Researcher: The target comes from the chemotaxis-family CheB/CheR fusion protein of Hymenobacter roseosalivarius: MLVLNNDLRILTISQAFAERYDLNIADAKNQPLAALNGVVWNVPALRRLLSNLVSDKNEEFDEVPLEIRLPQGGTRQVLVYGHRLLNHGSEMDCLLLGVSENTAKVPA

The starting antibody Fv is: VH: QVQLVESGGNVVQPGRSLRLSCTASGFDFDDNFMHWVRQAPDKGLEWVAIILFDDTNKFYADSVKGRFTISRDNSKDTLYLQMNSLRAEDTAVYYCAKSHVGRRGYGHADVWGQGTTVTVSS VL: DIQMTQSPSTLSASVGDRVTITCRASQSVKDHLAWYQQKPGKAPKLLIYKASTLQSGVPSRFSGSGSGTEFTLTISGLQPDDFATYYCQQNYPFWTFGQGTKVEIK

This is the structural model for those sequences.
Amino acid sequence: MLVLNNDLRILTISQAFAERYDLNIADAKNQPLAALNGVVWNVPALRRLLSNLVSDKNEEFDEVPLEIRLPQGGTRQVLVYGHRLLNHGSEMDCLLLGVSENTAKVPA
Amino acid sequence: QVQLVESGGNVVQPGRSLRLSCTASGFDFDDNFMHWVRQAPDKGLEWVAIILFDDTNKFYADSVKGRFTISRDNSKDTLYLQMNSLRAEDTAVYYCAKSHVGRRGYGHADVWGQGTTVTVSS
Amino acid sequence: DIQMTQSPSTLSASVGDRVTITCRASQSVKDHLAWYQQKPGKAPKLLIYKASTLQSGVPSRFSGSGSGTEFTLTISGLQPDDFATYYCQQNYPFWTFGQGTKVEIK
């Protein structure tokens, strides 16, 4: 799981996400998502899904399949979901982005 | 009015190619995921492919992977299916369909075209 | 691969009957299930999405229920227009259709 601000910069990442993608939580903070781990998360469809949350065009997206490019080469299919977070007593300042590996249809 | 209109279905020999088109009207084509779904004679529905917002994110059923290419031209509100190395088992009515993004999932086809018939026979 | 199994394959009913069609997934699909109606020579028409949400313009005699692996489509007070084939479809995340249930006039 990742938490992003409205500029799609990383506020934090979960320990599980950091371990899965071999990331340092402290180093990930304040990076643009598109620059995280090279170009792995620079996916045009993901950027548009997140931008549509920021602009309130959509309130959420659920279980969208994406293909990411791994740093060492090759590709991997993931499922993404996201929604806006509401803070009590203030405007929404962040987005949740969840990522899971699609195990049902992933080829060997 | 929301409408999808397929074209390009034909009778062809095995090993040949066809290109199907689907023209959209009445909705914001660019903001919708697009699908191809086919139905063989006297058979059920089979999903073929999805394309997200542009040509950079596409997924295929195993039965067509490597032979079919889904694409879209957002300036013409048109979806395409390039079908190469056609086989007899590809004989079907081919439907285009759209799904919404952000309305509790993309995962259902809320609008279908009328279908276009592809027959692959010797 | 998620398999979708519908039952019955064929159902005979009279106008006014309550009809129930079931759909079983080989593993949990949460609420990611839709129902379609198809008449001969026509494209499928969406009836229900997210297991239980009625599509706009669909008569209220149609209803859907279930979650996880077991789902039902119910038609309360069957009408002449409802004699058709019905398909369930999962989308977790790619689409798989059930084999269909044909509802015929008795």
């Amino acid at each position: 799981m990742l938490v992003l601000n409205n500029d799609l910069r990383i506020l934090t990442i979960s320990q599980a996400f950091a371990e899965r993608y071999d990331l340092n939580i402290a180093d990930a903070k304040n990076q643009p998502l598109a620059a995280l781990n090279g170009v792995v998360w620079n996916v045009p469809a993901l950027r548009r899904l997140l931008s549509n949350l920021v602009s309130d065009k959509n309130e959420e997206f659920d279980e969208v399949p994406l293909e990411i490019r791994l740093p060492q080469g090759g590709t991997r299919q993931v499922l993404v979901y996201g929604h806006r977070l509401l803070n009590h007593g203030s405007e929404m300042d962040c987005l949740l982005l969840g990522v899971s590996e699609n195990t049902a249809k992933v080829p060997a | 009015q929301v409408q999808l209109v397929e074209s390009g279905g034909n009778v062809v020999q095995p090993g040949r190619s066809l290109r199907l088109s689907c023209t959209a009207s009445g909705f914001d084509f660019d903001d919708n995921f697009m699908h191809w779904v086919r139905q063989a004679p006297d058979k059920g529905l089979e999903w073929v492919a999805i394309i997200l917002f542009d040509d950079t994110n596409k997924f295929y059923a195993d039965s067509v992977k490597g032979r079919f290419t889904i694409s879209r031209d957002n300036s013409k509100d048109t979806l395409y299916l390039q079908m190469n190395s056609l086989r007899a088992e590809d004989t079907a009515v081919y439907y285009c369909a759209k799904s919404h993004v952000g309305r509790r999932g993309y995962g259902h086809a809320d609008v279908w075209g009328q279908g276009t018939t592809v027959t692959v026979s010797s | 691969d998620i398999q979708m199994t519908q039952s019955p394959s064929t159902l005979s009913a009279s106008v006014g009957d309550r009809v129930t069609i079931t759909c079983r997934a080989s593993q949990s699909v949460k609420d990611h299930l839709a129902w379609y109606q198809q008449k001969p020579g026509k494209a499928p028409k969406l009836l229900i999405y997210k297991a239980s949400t009625l599509q706009s313009g669909v008569p209220s005699r149609f209803s859907g229920s279930g979650s996880g692996t077991e789902f039902t489509l119910t038609i309360s007070g069957l009408q002449p227009d409802d004699f058709a084939t019905y398909y369930c479809q999962q989308n977790y995340p790619f689409w798989t259709f059930g084999q269909g249930t044909k509802v015929e006039i008795k």

Where does it sit?

Modeller: Across a target helix bearing Ala45, Arg48 and Leu49, a charged loop from Lys57 to Glu63, and the strand from Val64 to Glu67. Every structure and outcome here is computed, not measured. Numbering is sequential along each chain. HC and LC mark the antibody's heavy and light chains, and unmarked residues are the target's.

Researcher: Take HC D28Y with HC F53W. HC Asp28 grazes Lys57, and HC Phe53 rests on Ala45, Arg48 and Leu49.

Modeller: The pair is predicted to impair binding. The tryptophan keeps those helix contacts, but the tyrosine finds no steady partner, and salt bridges to Lys57 and Asp62 disappear. Either replacement could be responsible.

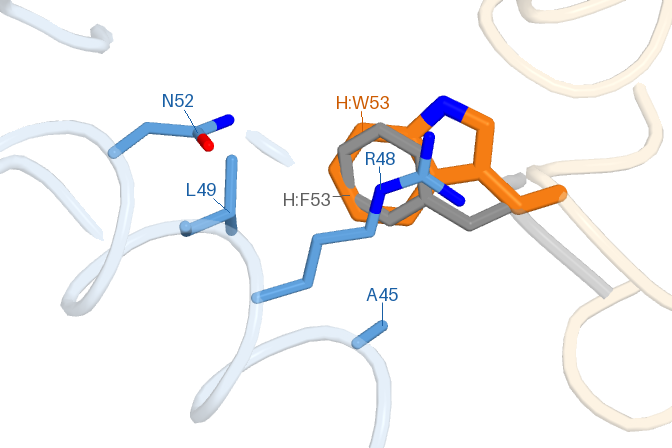
HC F53W beside target Ala45, Arg48, Leu49 and Asn52, with the old side chain gray, the new one orange and target residues blue. In every panel, a dashed line is a polar contact in that particular model; the text goes by what most predictions agree on, which may be fewer bonds.

Researcher: What about HC F53Y on that helix, with HC G105K, where the glycine brushes Asp62?

Modeller: Predicted binding is essentially unchanged, so the starting design remains the incumbent, our best so far. Tyrosine covers the same patch and the lysine makes no lasting contact. A phenylalanine-sized ring seems to fit.

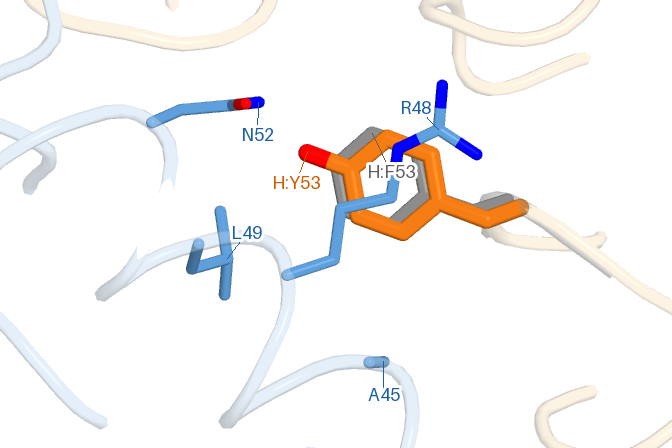
HC F53Y with target Ala45, Arg48, Leu49 and Asn52.

Researcher: HC Phe33 lies against Val64, and LC Phe94 against Pro65. What do HC F33E and LC F94L do?

Modeller: They are predicted to impair binding. The antibody shifts, the glutamate has no stable contact, and the leucine moves to Pro107. Removing rings from a nonpolar strand, and adding a charge there, probably weakens the packing.

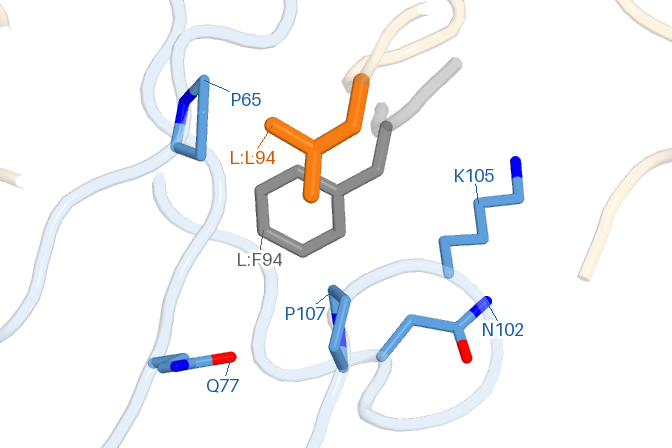
LC F94L with target Pro65, Gln77 and Pro107.

Researcher: And HC D31Y with HC F53M? The aspartate forms salt bridges with Arg48 and Lys57, and the phenylalanine covers the helix.

Modeller: This variant is predicted to impair binding severely. The tyrosine touches Asn52 and hydrogen-bonds to Glu59, but cannot supply the lost negative charge. Methionine keeps the helix contacts, though a flexible chain may fill that surface less well than a ring.

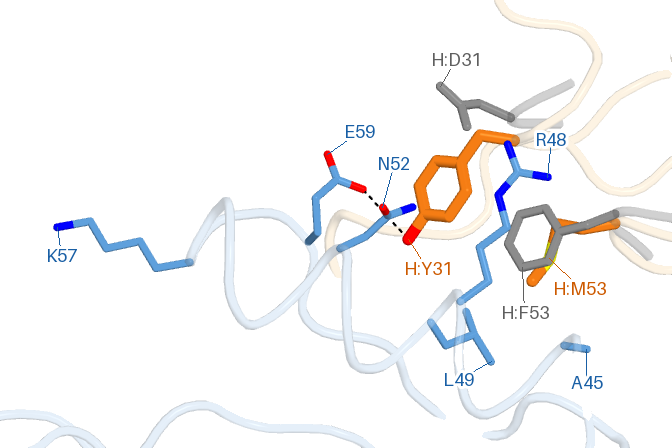
HC D31Y and HC F53M with target Ala45, Arg48, Leu49, Asn52, Lys57 and Glu59.

Researcher: Suppose HC F53M, at the helix, comes with LC H32Y, whose histidine leans on Glu63.

Modeller: That is predicted to impair binding sharply. The tyrosine hydrogen-bonds to Glu63, but the pose changes and methionine holds only Arg48. Both methionine variants fare badly, which casts suspicion on it without isolating it.

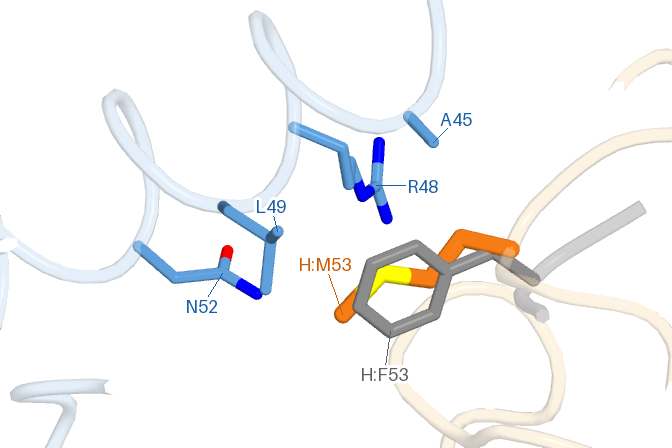
HC F53M with target Ala45, Arg48, Leu49 and Asn52.

Researcher: How do HC D30S and HC G102S fare? HC Asp30 bonds to Arg48 through its backbone, and HC Gly102 skims Asn58, Glu60 and Phe61.

Modeller: They are predicted to impair binding. HC Ser30 keeps the backbone bond and adds another to Arg48, while HC Ser102 only grazes Glu59 and Glu60. HC Asp31 loses Lys57. Less negative charge near these basic residues may be the cost.

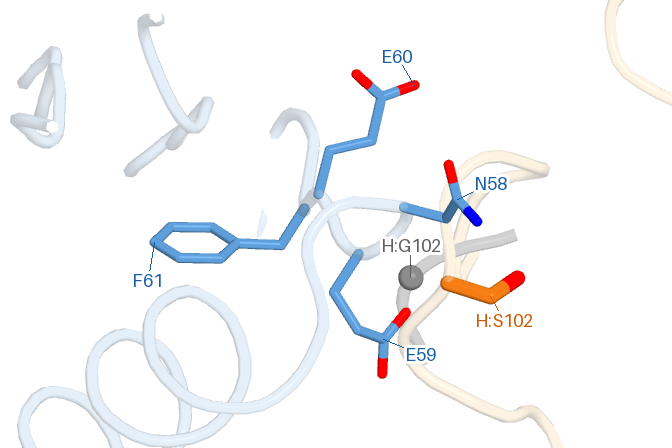
HC G102S with target Asn58, Glu59, Glu60 and Phe61.

Researcher: Consider HC D31T and LC F94I, replacing the partner of Arg48 and Lys57 and the ring on Pro65.

Modeller: Together they are predicted to impair binding greatly. Threonine hardly reaches Arg48, and isoleucine has no steady contact. New salt bridges, HC Asp30 to Arg48 and HC Arg103 to Glu60, apparently cannot compensate.

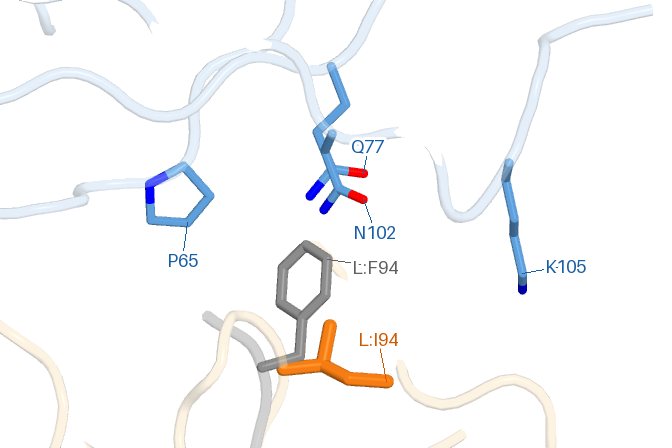
LC F94I with target Pro65, Gln77, Asn102 and Lys105.

Researcher: HC Leu52 only just reaches Ala45, Val64, Pro65 and Leu66, and LC His32 sits on Glu63. What of HC L52F with LC H32R?

Modeller: The combination is predicted to impair binding. The new ring settles on Val64, Pro65 and Leu66, and the arginine pairs with Asp62 instead of Glu63. But HC Phe59 loses Pro65, Leu66 and Gln77, so one patch of packing may simply displace another.

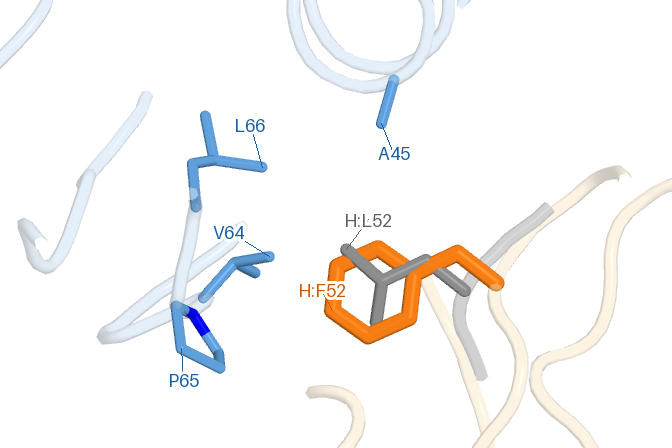
HC L52F with target Ala45, Val64, Pro65 and Leu66.

Researcher: Then HC D30K, at the backbone bond to Arg48, and LC F94H, at the Pro65 contact?

Modeller: These are predicted to impair binding heavily. The backbone bond survives, but the lysine brings positive charge close to Arg48 and Lys57, which likely repel it. The histidine leaves Pro65 and just brushes Gln77.

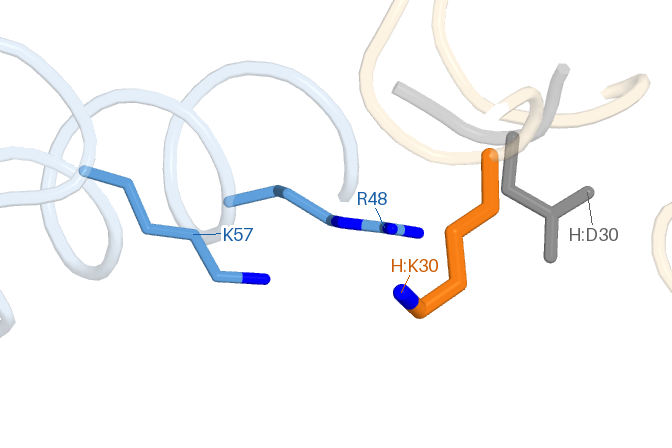
HC D30K with target Arg48 and Lys57.

Researcher: What happens with HC L52Y and LC H32Y, replacing the loosely fitting leucine by the strand and the histidine on Glu63?

Modeller: This variant is predicted to improve binding and becomes the incumbent. HC Tyr52 fills the space against Ala45, Val64, Pro65 and Leu66 and hydrogen-bonds to the Pro65 backbone, which phenylalanine cannot do. LC Tyr32 bonds to Glu63. These gains seem to outweigh losses such as the bridge from HC Asp31 to Lys57, though their shares are unclear.

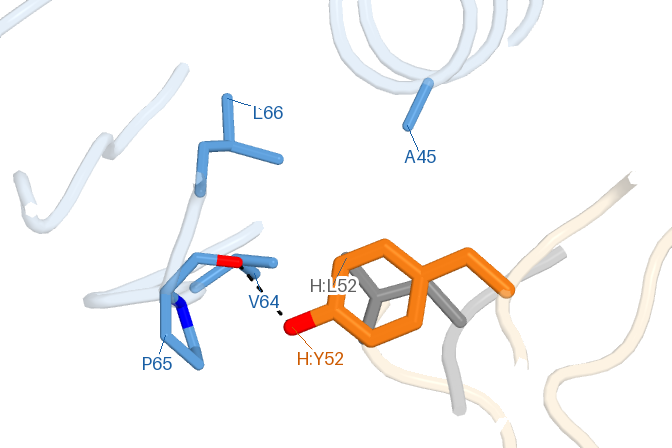
HC L52Y with target Ala45, Val64, Pro65 and Leu66.

Researcher: From there, take HC Y52L, at that strand contact, and LC Y92S. LC Tyr92 both lies on Glu63 and hydrogen-bonds to it.

Modeller: The two are predicted to impair binding. Leucine is again barely in contact with the strand, and serine scarcely reaches Glu63. Each position gives up packing and a hydrogen bond, a plausible explanation.

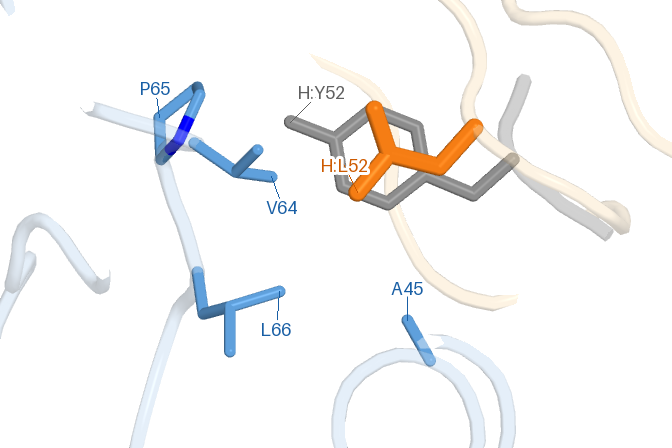
HC Y52L with target Ala45, Val64, Pro65 and Leu66.

Researcher: And HC Y52L with LC Y92F, replacing the same tyrosines at the strand and Glu63?

Modeller: That is predicted to impair binding by a wide margin. The leucine is loose as before, and phenylalanine rests on Glu63 without bonding to it. A nonpolar ring may cover the carboxylate while leaving it unsatisfied, which could explain why it fares worse than serine.

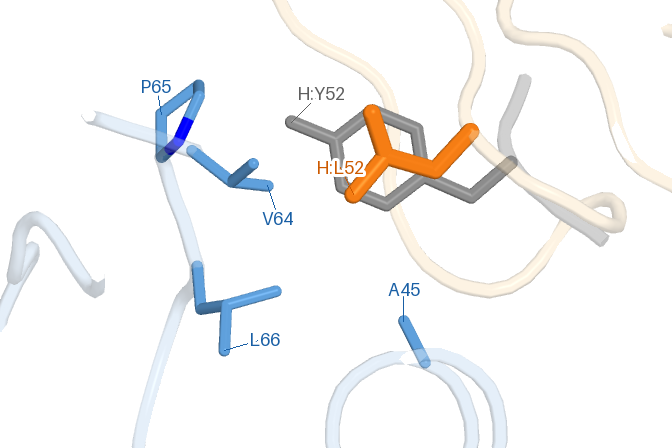
HC Y52L in this variant, with target Ala45, Val64, Pro65 and Leu66.

Researcher: In the incumbent, HC Thr56 grazes Pro44 and HC Phe59 contacts Val106. What about HC T56Y with HC F59L?

Modeller: They are predicted to impair binding. The tyrosine gains packing on Pro44, but the leucine makes only glancing contact with Gln77 and Pro107. The lost ring may be worth more than the added one.

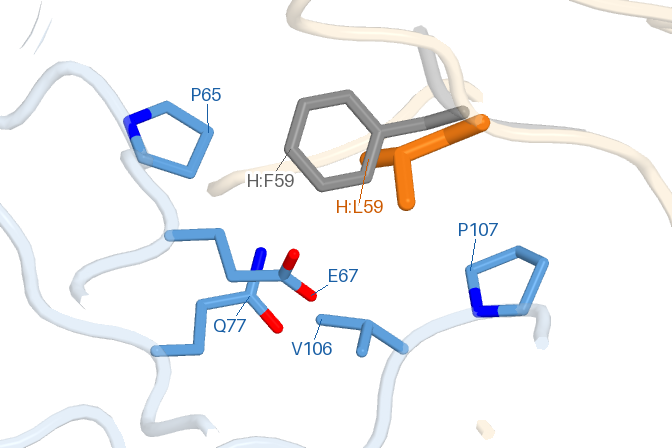
HC F59L with target Pro65, Glu67, Gln77, Val106 and Pro107.

Researcher: How about HC N57Q and HC A109M? The asparagine touches Ala45, and the alanine has no steady target contact.

Modeller: The pair is predicted to improve binding, and both carry forward in the new incumbent. The longer glutamine lies along Leu66 and Glu67 and hydrogen-bonds to the Glu67 backbone. HC Asp31 regains Lys57, and HC Tyr106 regains Glu63. Glutamine offers the clearer explanation, but the methionine, still off the target, could act indirectly.

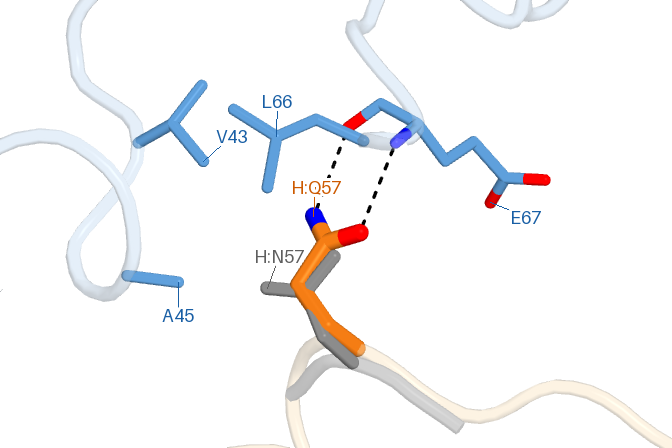
HC N57Q with target Val43, Ala45, Leu66 and Glu67.

Researcher: Now HC F53N and LC Y32K. The phenylalanine covers the helix, while the tyrosine touches Asp62 and bonds to the backbone and side chain of Glu63.

Modeller: This is predicted to impair binding. Asparagine keeps only Arg48, leaving Ala45 and Leu49. Lysine forms a salt bridge with Asp62 but drops the Glu63 bonds. As with arginine here, a complementary charge does not seem enough to carry the variant.

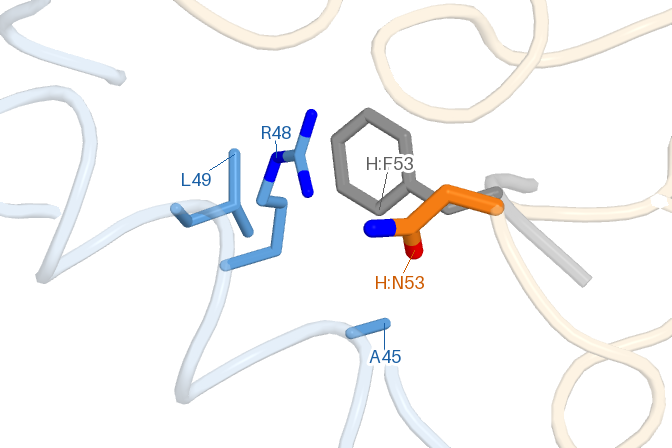
HC F53N with target Ala45, Arg48 and Leu49.

Researcher: What of HC D30E, whose backbone bonds to Arg48, with HC Q57Y, where glutamine meets Leu66 and Glu67?

Modeller: They are predicted to impair binding drastically. No reliable arrangement of the complex emerges, so there are no contacts to explain the result or separate the two replacements.

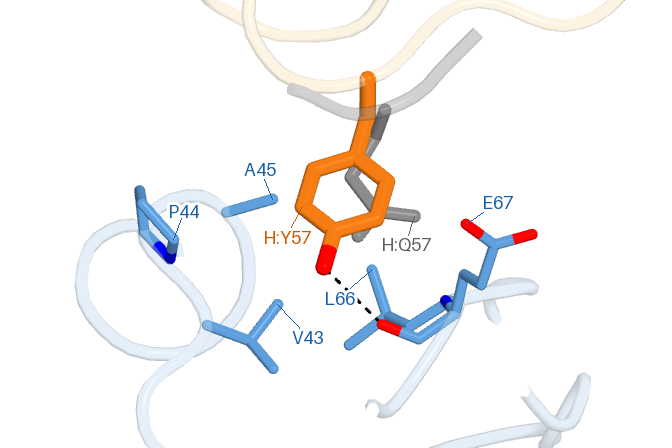
HC Q57Y with target Val43, Pro44, Ala45, Leu66 and Glu67.

Researcher: Take HC F53S, on the helix, with LC Y92F, whose tyrosine bonds to Glu63 and lies against it and Leu79.

Modeller: The variant is predicted to impair binding. Serine merely skims Ala45 and Arg48, and phenylalanine keeps its packing on Glu63 but loses the bond and Leu79. HC Asp54 picks up Pro44 and Ala45, apparently too little in exchange.

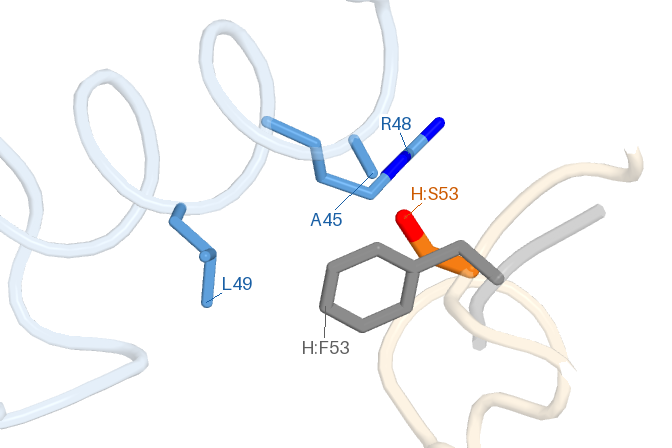
HC F53S with target Ala45, Arg48 and Leu49.

Researcher: And HC R103N with HC Y106V? The arginine bonds backbone to backbone with Glu60, and the tyrosine spans Glu63, Val64 and Pro65.

Modeller: Predicted binding holds about level, and the incumbent stays. Asparagine preserves the Glu60 bond and adds one to the Glu59 backbone, while valine touches only Val64. Either both changes matter little or they offset each other.

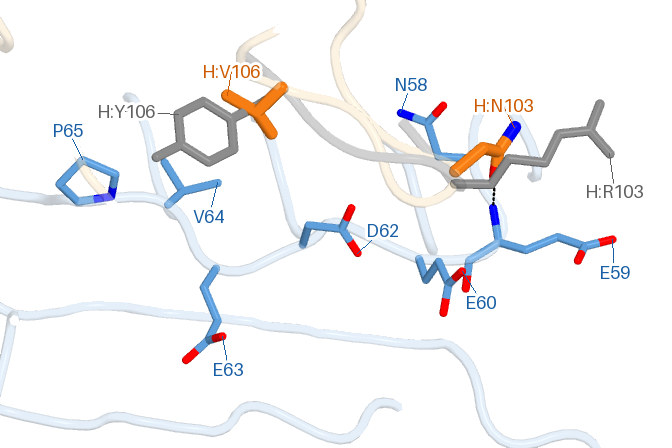
HC R103N and HC Y106V with target Glu59, Glu60, Glu63, Val64 and Pro65.

Researcher: Which design comes out best overall?

Modeller: The one with HC L52Y, HC N57Q, HC A109M and LC H32Y. It has a confidently modelled interface and is predicted to bind better than the start.

Its sequence is: VH: QVQLVESGGNVVQPGRSLRLSCTASGFDFDDNFMHWVRQAPDKGLEWVAIIYFDDTQKFYADSVKGRFTISRDNSKDTLYLQMNSLRAEDTAVYYCAKSHVGRRGYGHMDVWGQGTTVTVSS VL: DIQMTQSPSTLSASVGDRVTITCRASQSVKDYLAWYQQKPGKAPKLLIYKASTLQSGVPSRFSGSGSGTEFTLTISGLQPDDFATYYCQQNYPFWTFGQGTKVEIK

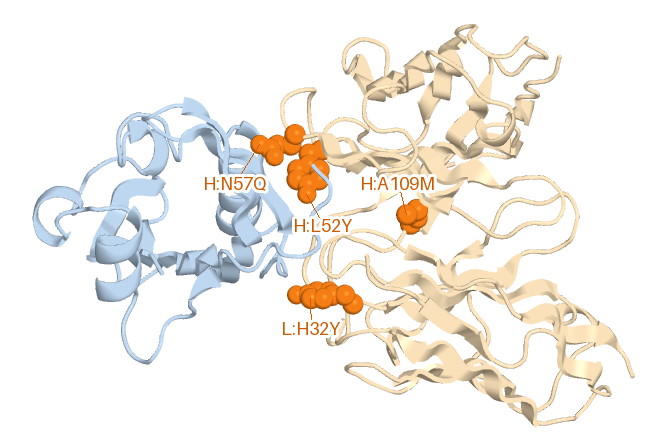
The final complex, target pale blue and antibody pale orange, with side chains that differ from the start as orange spheres.

Researcher: So what does this target want from a binder?

Modeller: Replacements come in pairs, so single positions remain inferences. Along the strand from Val64 to Glu67, the predictions favor packing combined with hydrogen bonds to the target's backbone, from HC Tyr52 and HC Gln57, flanked by phenylalanines at HC 33, HC 59 and LC 94. On the helix they favor phenylalanine or tyrosine at HC 53, with aspartates at HC 30 and HC 31 near Arg48 and Lys57. Around Asp62 and Glu63 they favor tyrosines at LC 32 and LC 92, alongside the existing salt bridges from LC Lys30 and LC Lys50.

HC 103, HC 105 and HC 106 look more tolerant. The predictions argue against positive charge near Arg48, neutralizing HC Asp31, small or flexible residues at HC 53, giving up the phenylalanines along the strand, and removing the hydroxyls that meet Pro65 and Glu63.